Editing a nanobody against a bacterial ATP-cone domain

Target, a bacterial ATP-cone domain-containing protein: MRKMEKKMVVKRDGTNEEFDRNKVFNSIVGATGTPEEAEKITSGIESWVNNSMEPIKTLDIRSRVAAALKGTNPTAAQLYETYEKPA

Starting nanobody: EVQLVESGGGLVQAGDSLRLSCTASGRSLIGADVAWFRQAPGKEREFVSVIDVFGGTTDYADSVRGRFSISADSAKNTVYLQMNSLKPEDTAVYYCAVDEGFTTSPSRNPAAYDHWGQGTQVTVSS

A model of the two together, with the target as the first chain:
């Protein structure tokens, strides 16, 4: 069984805290309702955070999730960025 | 842009209970940490409680542990603070705040929070 060390992310106040992929996953599920889409995007974010030479800012994670959703599911991207139900 | 609106504050006597509400618009609270802070006149803002809305993990300042309870109703996009056994020392403006930090530990540091409500006054007389 292989275990990767969790990476740190930089919060708005400049402090480092441990990245939690499940919060990324859950925020996408809340916006889209499909676990498959959430897992695909979350895995991409996790790879980016793990492979970065410097800790990733939490605000940049949110932006990248929104961009990923816009490319494949604009309705979910709108809900992710705002709390408005799609038409 | 997320907007937070607190309600439920008021004037009560020591030993009474109050329930504060924090309702969000412009963003789902799922996946976010929502915290209550309070500020008495002439003092710095003080952490009260925080909840990871989807995960359910909670934390409390020692001064309120056992008396206050934080909860969430994600269907209503609302976080509650149940305040029991109120003391005059609990008198303050109570603020809710949201952090979308993607971290395993909810933060007690007010600087970590991006969006704040306008506050609701709680006054506890002896």
């Amino acid at each position: 069984m292989r275990k990767m060390e969790k990476k740190m992310v930089v919060k708005r106040d400049g402090t480092n805290e441990e990245f939690d992929r499940n919060k990324v996953f859950n925020s996408i599920v809340g916006a889209t309702g499909t676990p498959e889409e959430a897992e695909k995007i979350t895995s991409g974010i996790e790879s980016w955070v793990n492979n970065s030479m410097e800790p990733i800012k939490t605000l940049d994670i949110r932006s990248r999730v929104a961009a990923a959703l816009k490319g494949t599911n604009p309705t979910a991207a709108q809900l992710y960025e705002t709390y408005e139900k799609p038409a | 842009e997320v907007q937070l609106v607190e309600s439920g504050g008021g004037l009560v006597q020591a030993g009474d209970s109050l329930r504060l509400s924090c309702t969000a618009s412009g963003r789902s609270l799922i996946g976010a940490d929502v915290a209550w802070f309070r500020q008495a006149p002439g003092k710095e803002r003080e952490f009260v409680s925080v909840i990871d809305v989807f995960g359910g993990t909670t934390d409390y300042a020692d001064s309120v542990r056992g008396r206050f309870s934080i909860s969430a109703d994600s269907a209503k996009n609302t976080v509650y603070l149940q305040m029991n056994s109120l003391k005059p020392e609990d008198t303050a403006v109570y603020y809710c705040a949201v952090d979308e930090g993607f971290t395993t530990s909810p933060s007690r540091n007010p600087a970590a929070y991006d969006h704040w409500g306008q506050g609701t006054q709680v006054t506890v007389s002896s």

The target site combined helical residues, including Lys23, Val24, Thr58, Arg62 and Tyr80, with strand and loop residues such as Arg12, Glu18 and Asp20. All structures were computed, and each change in binding reflects how a structure prediction model rated the interface, not a measurement. Each variant was compared with its parent, the best design up to that point. The first parent, the starting nanobody, had no reliable pose on the target.

Variant 1. Asp52Arg and Phe54Gly, both in CDR2, were predicted to weaken binding. They reversed a charge and removed an aromatic ring, but neither parent nor variant was placed confidently enough for contacts to explain the result.

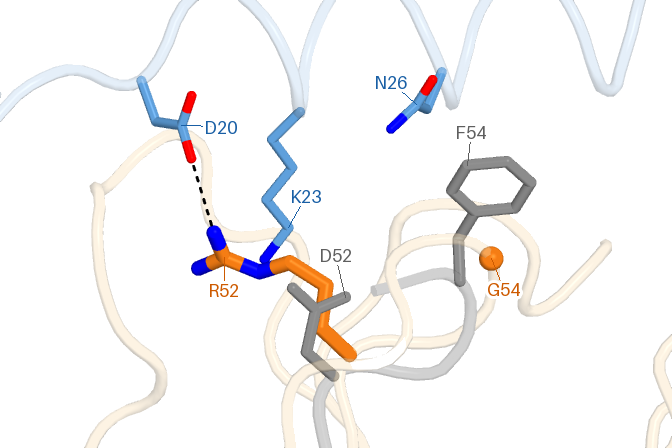
Asp52Arg and Phe54Gly, with old side chains in gray, new ones in orange, and target Asp20, Lys23 and Asn26 in blue. In every panel, a dashed line is a polar contact in that particular model; the description keeps to bonds found in a majority of the models.

Variant 2. In CDR1, Arg27Lys and Ile30Phe weakened predicted binding. One kept a positive charge and the other enlarged a hydrophobic side chain, while the pose remained uncertain.

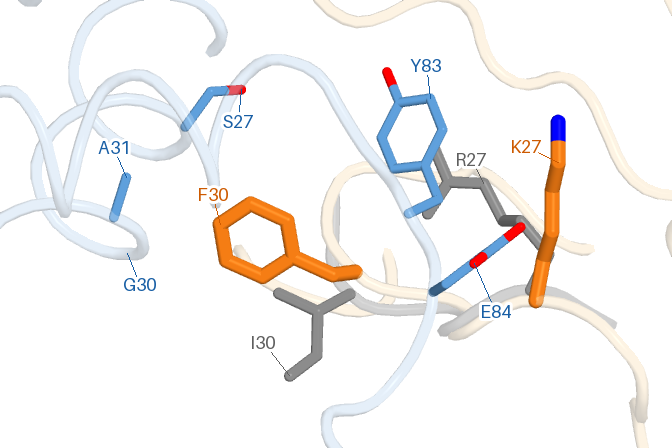
Arg27Lys and Ile30Phe with target Ser27, Gly30 and Tyr83, the parent overlaid on the variant's pose.

Variant 3. Phe54Tyr in CDR2, with Gly101Leu and Thr104Ile in CDR3, was predicted to weaken binding. The more hydrophobic CDR3 came with no dependable interface to interpret.

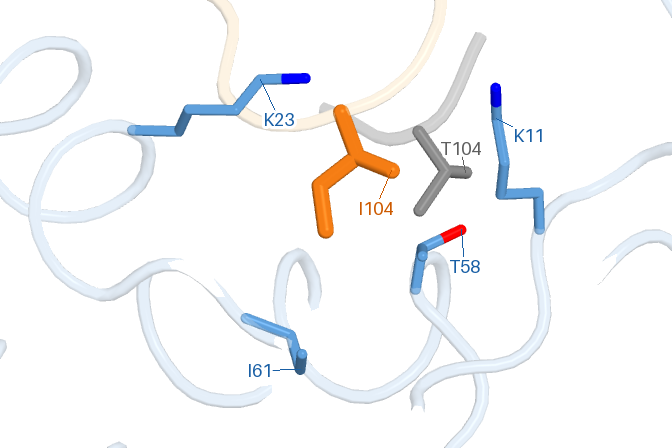
Thr104Ile with target Lys11, Lys23, Thr58 and Ile61, the parent overlaid on the variant's pose.

Variant 4. Ser28Thr and Gly31Glu in CDR1, plus Asn109Gln in CDR3, gave weaker predicted binding. All three added bulk and one added a negative charge, but the nanobody's placement stayed unresolved.

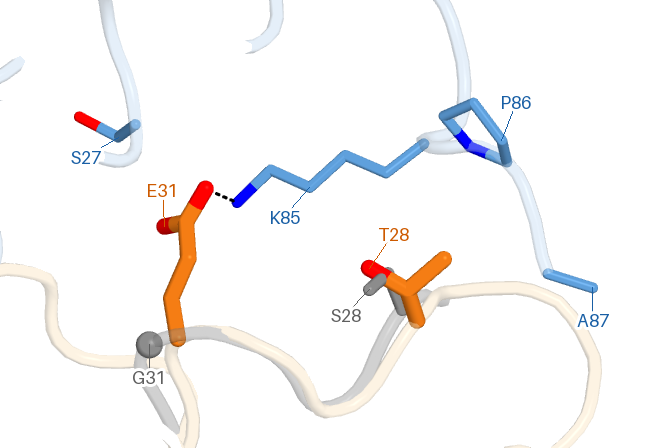
Ser28Thr and Gly31Glu with target Ser27, Lys85 and Pro86, the parent overlaid on the variant's pose.

Variant 5. Arg27Phe and Thr104Arg were predicted to weaken binding. In effect they moved a positive charge from CDR1 to CDR3, again without yielding trustworthy contacts.

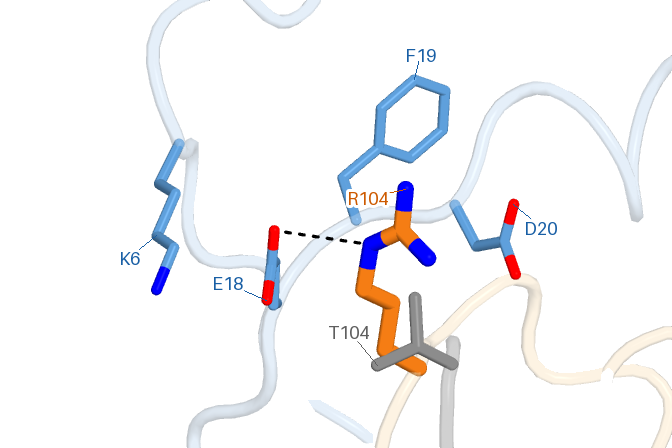
Thr104Arg with target Glu18, Phe19 and Asp20.

Variant 6. With Asp52Glu and Phe102Val, modelled binding weakened. A CDR2 acid grew longer and CDR3 lost a ring, but no settled pose showed which mattered. The starting nanobody remained the parent.

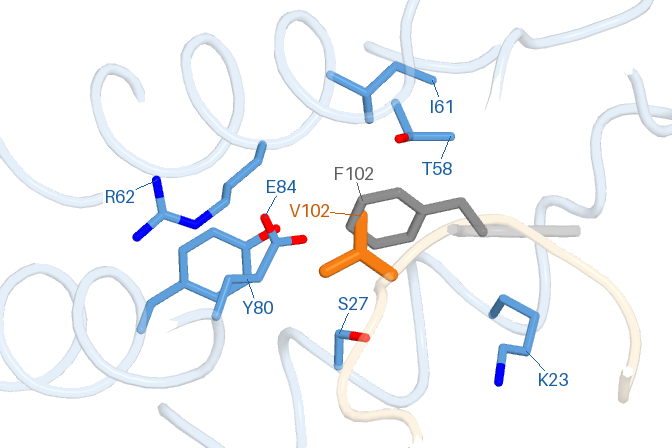
Phe102Val with target Thr58, Ile61, Arg62 and Tyr80.

Variant 7. Arg27Lys and Asp114Trp were predicted to strengthen binding, and a confident pose emerged. In CDR3, Trp114 lay against target Arg12 and Leu59 and hydrogen-bonded to Thr58, plausibly because its broad ring suited both arginine and leucine. The binder's Lys27 sat near target Arg62, a potentially repulsive pairing. Neither edit was tested alone, and both were carried forward.

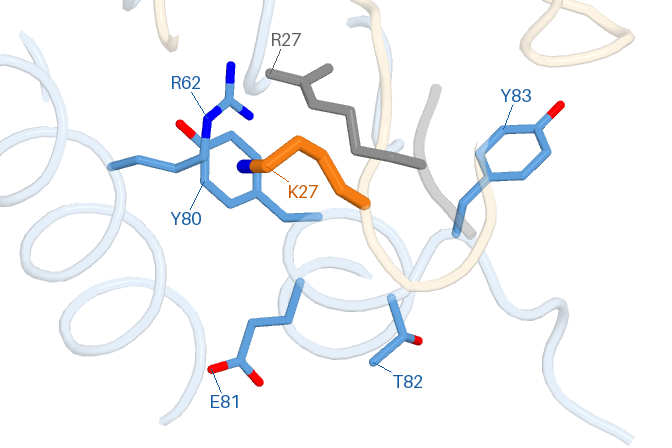
Arg27Lys with target Arg62, Glu81 and Tyr83.

Variant 8. Thr104Asn and Pro106Tyr were predicted to weaken binding sharply. The parent's Thr104 had bonded backbone to backbone with target Glu18 and rested against Glu18 and Asp20, whereas its Pro106 had no consistent contact. The variant lost its reliable pose, perhaps because the branched threonine or rigid proline had helped shape CDR3. Both edits were dropped.

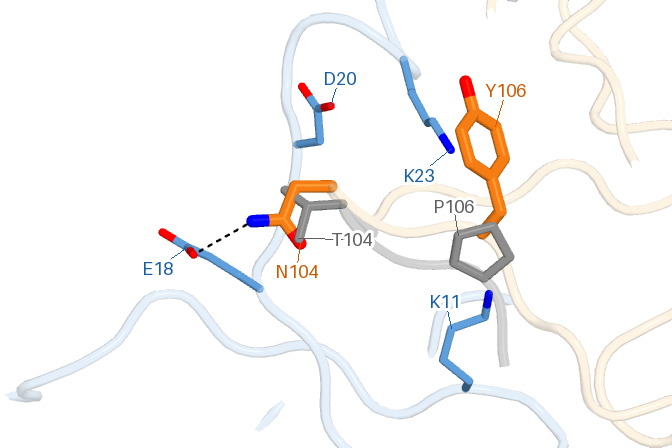
Thr104Asn and Pro106Tyr with target Glu18, Asp20 and Lys23.

Variant 9. Together, Lys27Trp, Ile30Leu and Phe102Tyr strengthened predicted binding and entered the parent. Trp27 packed against target Arg62, replacing the like-charge pairing. Leu30 touched target Gly30 and Ala31, where isoleucine had touched Ser27 and Gly30. Tyr102 stayed among target Val24, Ile61 and Arg62 and added a hydrogen bond to Tyr80. Elsewhere, the binder's Glu100 switched its salt bridge from target Arg62 to Arg12. Reduced repulsion and the new hydrogen bond may both have helped.

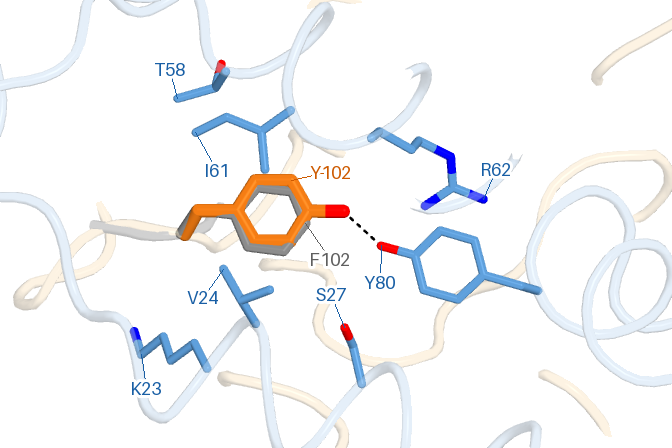
Phe102Tyr with target Val24, Ile61, Arg62 and Tyr80.

Variant 10. Trp27Gln and Trp114Tyr were predicted to weaken binding and were discarded. The replacements still met target Arg62 and Arg12, respectively, but the binder's Ser28 lost its backbone hydrogen bond to target Glu81. That loss, or poorer coverage of Arg62 by glutamine, may have contributed.

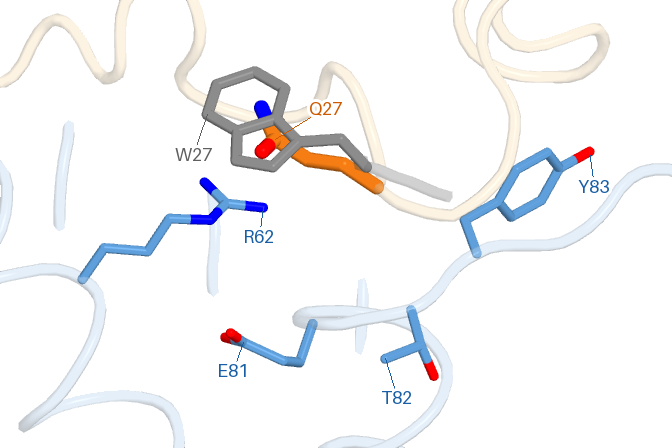
Trp27Gln with target Arg62, Glu81 and Thr82.

Variant 11. Ser28Gly, Leu30Ala and Glu100Leu greatly weakened predicted binding, so the parent stood. Its Ser28 had contacted target Tyr80 and Tyr83, its Leu30 had covered target Gly30 and Ala31, and its Glu100 had paired with target Arg12. The variant could not be placed reliably. Removing an acid from between the target's arginines was a plausible cause, though inseparable from the trimming of CDR1.

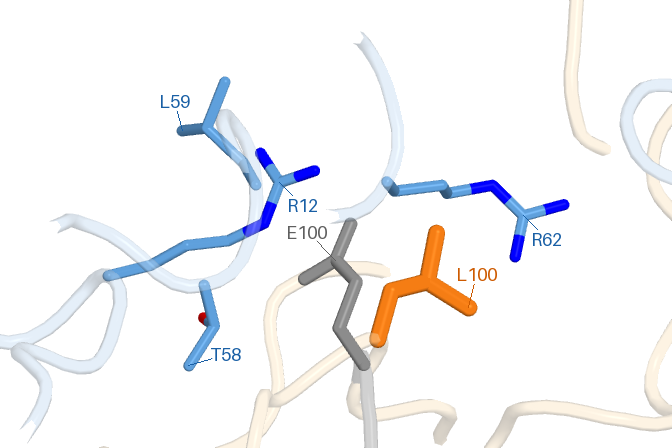
Glu100Leu with target Arg12, Leu59 and Arg62, the variant overlaid on the parent's pose.

Variant 12. Leu30Trp and Tyr102Trp were predicted to weaken binding substantially and were not kept. Trp30 retained leucine's contacts and reached target Leu79 and Tyr80. Trp102 occupied tyrosine's place but hydrogen-bonded to the backbone of target Thr58 instead of to Tyr80. The binder's Ser28 and Ala75 lost contact with target Tyr83. The larger rings may have displaced their neighbours, although the contacts did not clearly explain so large a decline.

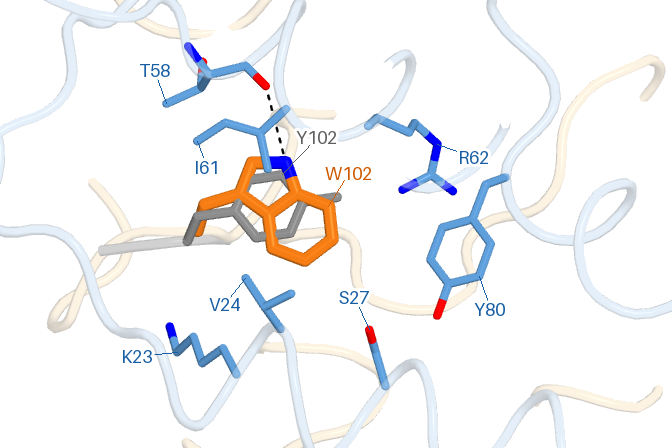
Tyr102Trp with target Val24, Thr58, Ile61 and Tyr80.

Variant 13. With Leu30Tyr and Pro106Leu, predicted binding strengthened, and both edits were kept. Beyond leucine's contacts with target Gly30 and Ala31, Tyr30 reached target Ser27, Leu79 and Tyr80, while its backbone bonded to Arg62. A flat ring may suit the helix surface left open by such small residues. Leu106, like proline, only grazed target Lys23, but could have affected the loop's shape.

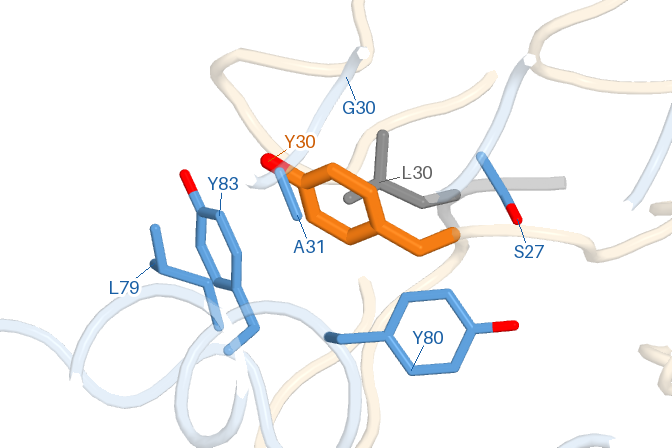
Leu30Tyr with target Gly30, Ala31, Leu79 and Tyr80.

Variant 14. Thr104Lys and Trp114Glu were predicted to weaken binding, leaving the parent unchanged. Both positions kept their contacts and gained salt bridges, Lys104 with target Glu18 and Glu114 with target Arg62. However, CDR1 lost its backbone bond to target Glu81 and its packing against target Ser27. Charged groups must shed water to pair, so the bridges may not have repaid those losses and the missing ring.

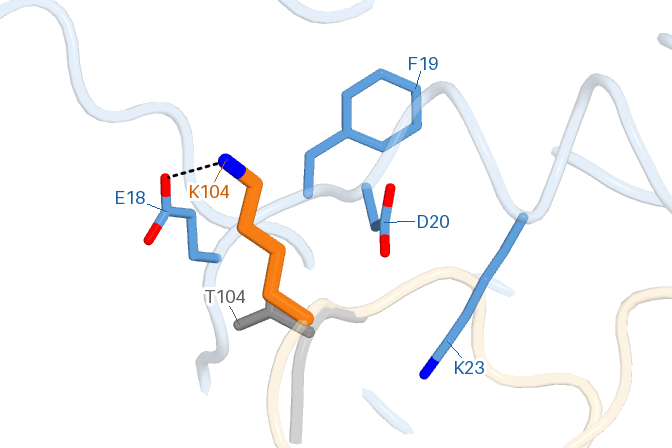
Thr104Lys with target Glu18, Asp20 and Lys23.

Variant 15. Ser28Gly and Trp114Phe strengthened modelled binding and were carried forward. Gly28 gave up serine's side-chain contacts with target Arg62, Leu79, Tyr80 and Tyr83 but kept the backbone bonds to Arg62 and Glu81. Phe114 lay against target Arg12 as tryptophan had. This suggested that the backbone mattered most at binder position 28 and that a smaller ring could serve at 114, though the contacts left the gain itself unexplained.

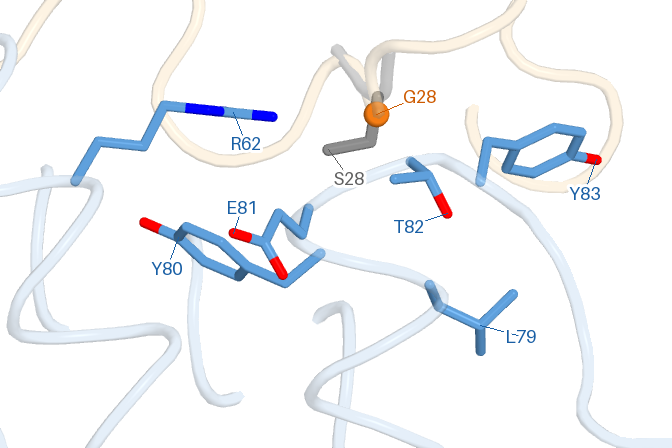
Ser28Gly with target Arg62, Tyr80, Glu81 and Tyr83.

Variant 16. Tyr30Leu and Ser105Tyr were predicted to weaken binding severely and were dropped. The parent's Tyr30 had spanned target Gly30 and Tyr80, and the backbone of its Ser105 had bonded to target Lys23. The variant had no dependable pose. Because Leu30 had allowed one earlier, the added bulk at 105 was suspect, but it was not tested alone.

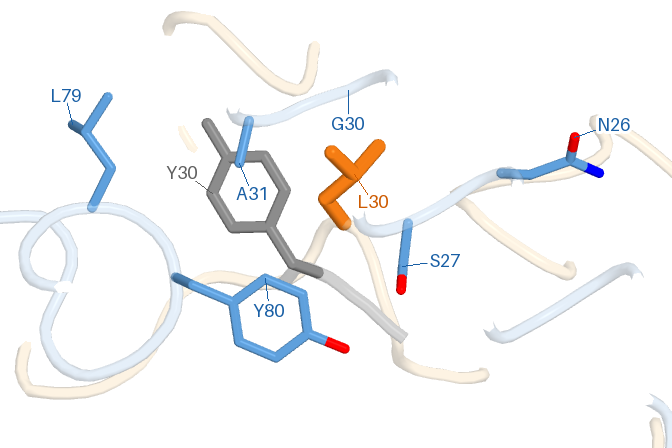
Tyr30Leu with target Gly30, Ala31 and Tyr80, the variant overlaid on the parent's pose.

Variant 17. Gly28Glu and Asp52Met gave much weaker predicted binding, and neither was kept. In the parent, Gly28 had bonded to target Arg62 and Glu81, and Asp52 had rested against target Lys23. The pose became uncertain, possibly because one edit crowded a close backbone approach or the other removed an acid beside a lysine.

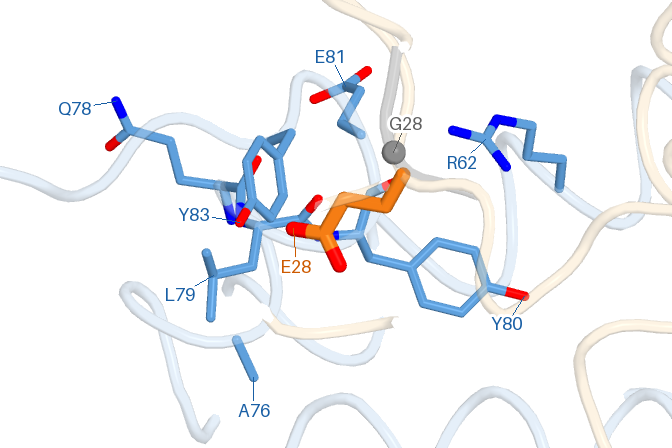
Gly28Glu with target Arg62, Tyr80 and Glu81, the variant overlaid on the parent's pose.

The best design overall was variant 15, predicted to bind far more strongly than the start and with a confident interface. Its net edits were Arg27Trp, Ser28Gly, Ile30Tyr, Phe102Tyr, Pro106Leu and Asp114Phe.

Final nanobody: EVQLVESGGGLVQAGDSLRLSCTASGWGLYGADVAWFRQAPGKEREFVSVIDVFGGTTDYADSVRGRFSISADSAKNTVYLQMNSLKPEDTAVYYCAVDEGYTTSLSRNPAAYFHWGQGTQVTVSS

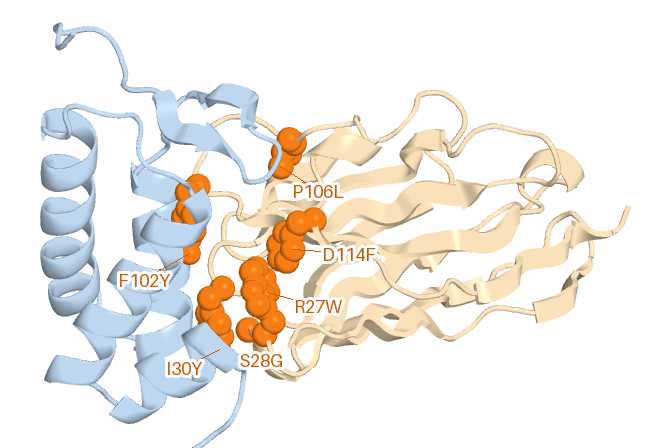
The final complex, with the target in pale blue, the binder in pale orange, and side chains that differ from the start as orange spheres.

Against this target, the predictions favored an interface carried mainly by CDR1 and CDR3, with aromatic side chains of suitable size. The binder's Trp27 and Phe114 covered target Arg62 and Arg12. Its Tyr30 lay across the helical surface at target Gly30 and Ala31, and its Tyr102 fitted beside target Val24 and Ile61 while bonding to Tyr80. They also favored keeping acids opposite the target's basic residues: binder Asp33 and Asp52 by Lys23, Asp99 by Lys11, and Glu100 by Arg12. Compact residues suited binder positions 28, 104 and 105, whose backbones bonded to the target.

The predictions disfavored combinations that put tryptophan at both 30 and 102, removed the acid at 52 or 100, enlarged 28 or 105, or traded the ring at 114 for a charge. Since the edits always came in groups, these preferences remain inferences, and extra contacts, even salt bridges, did not guarantee stronger predicted binding.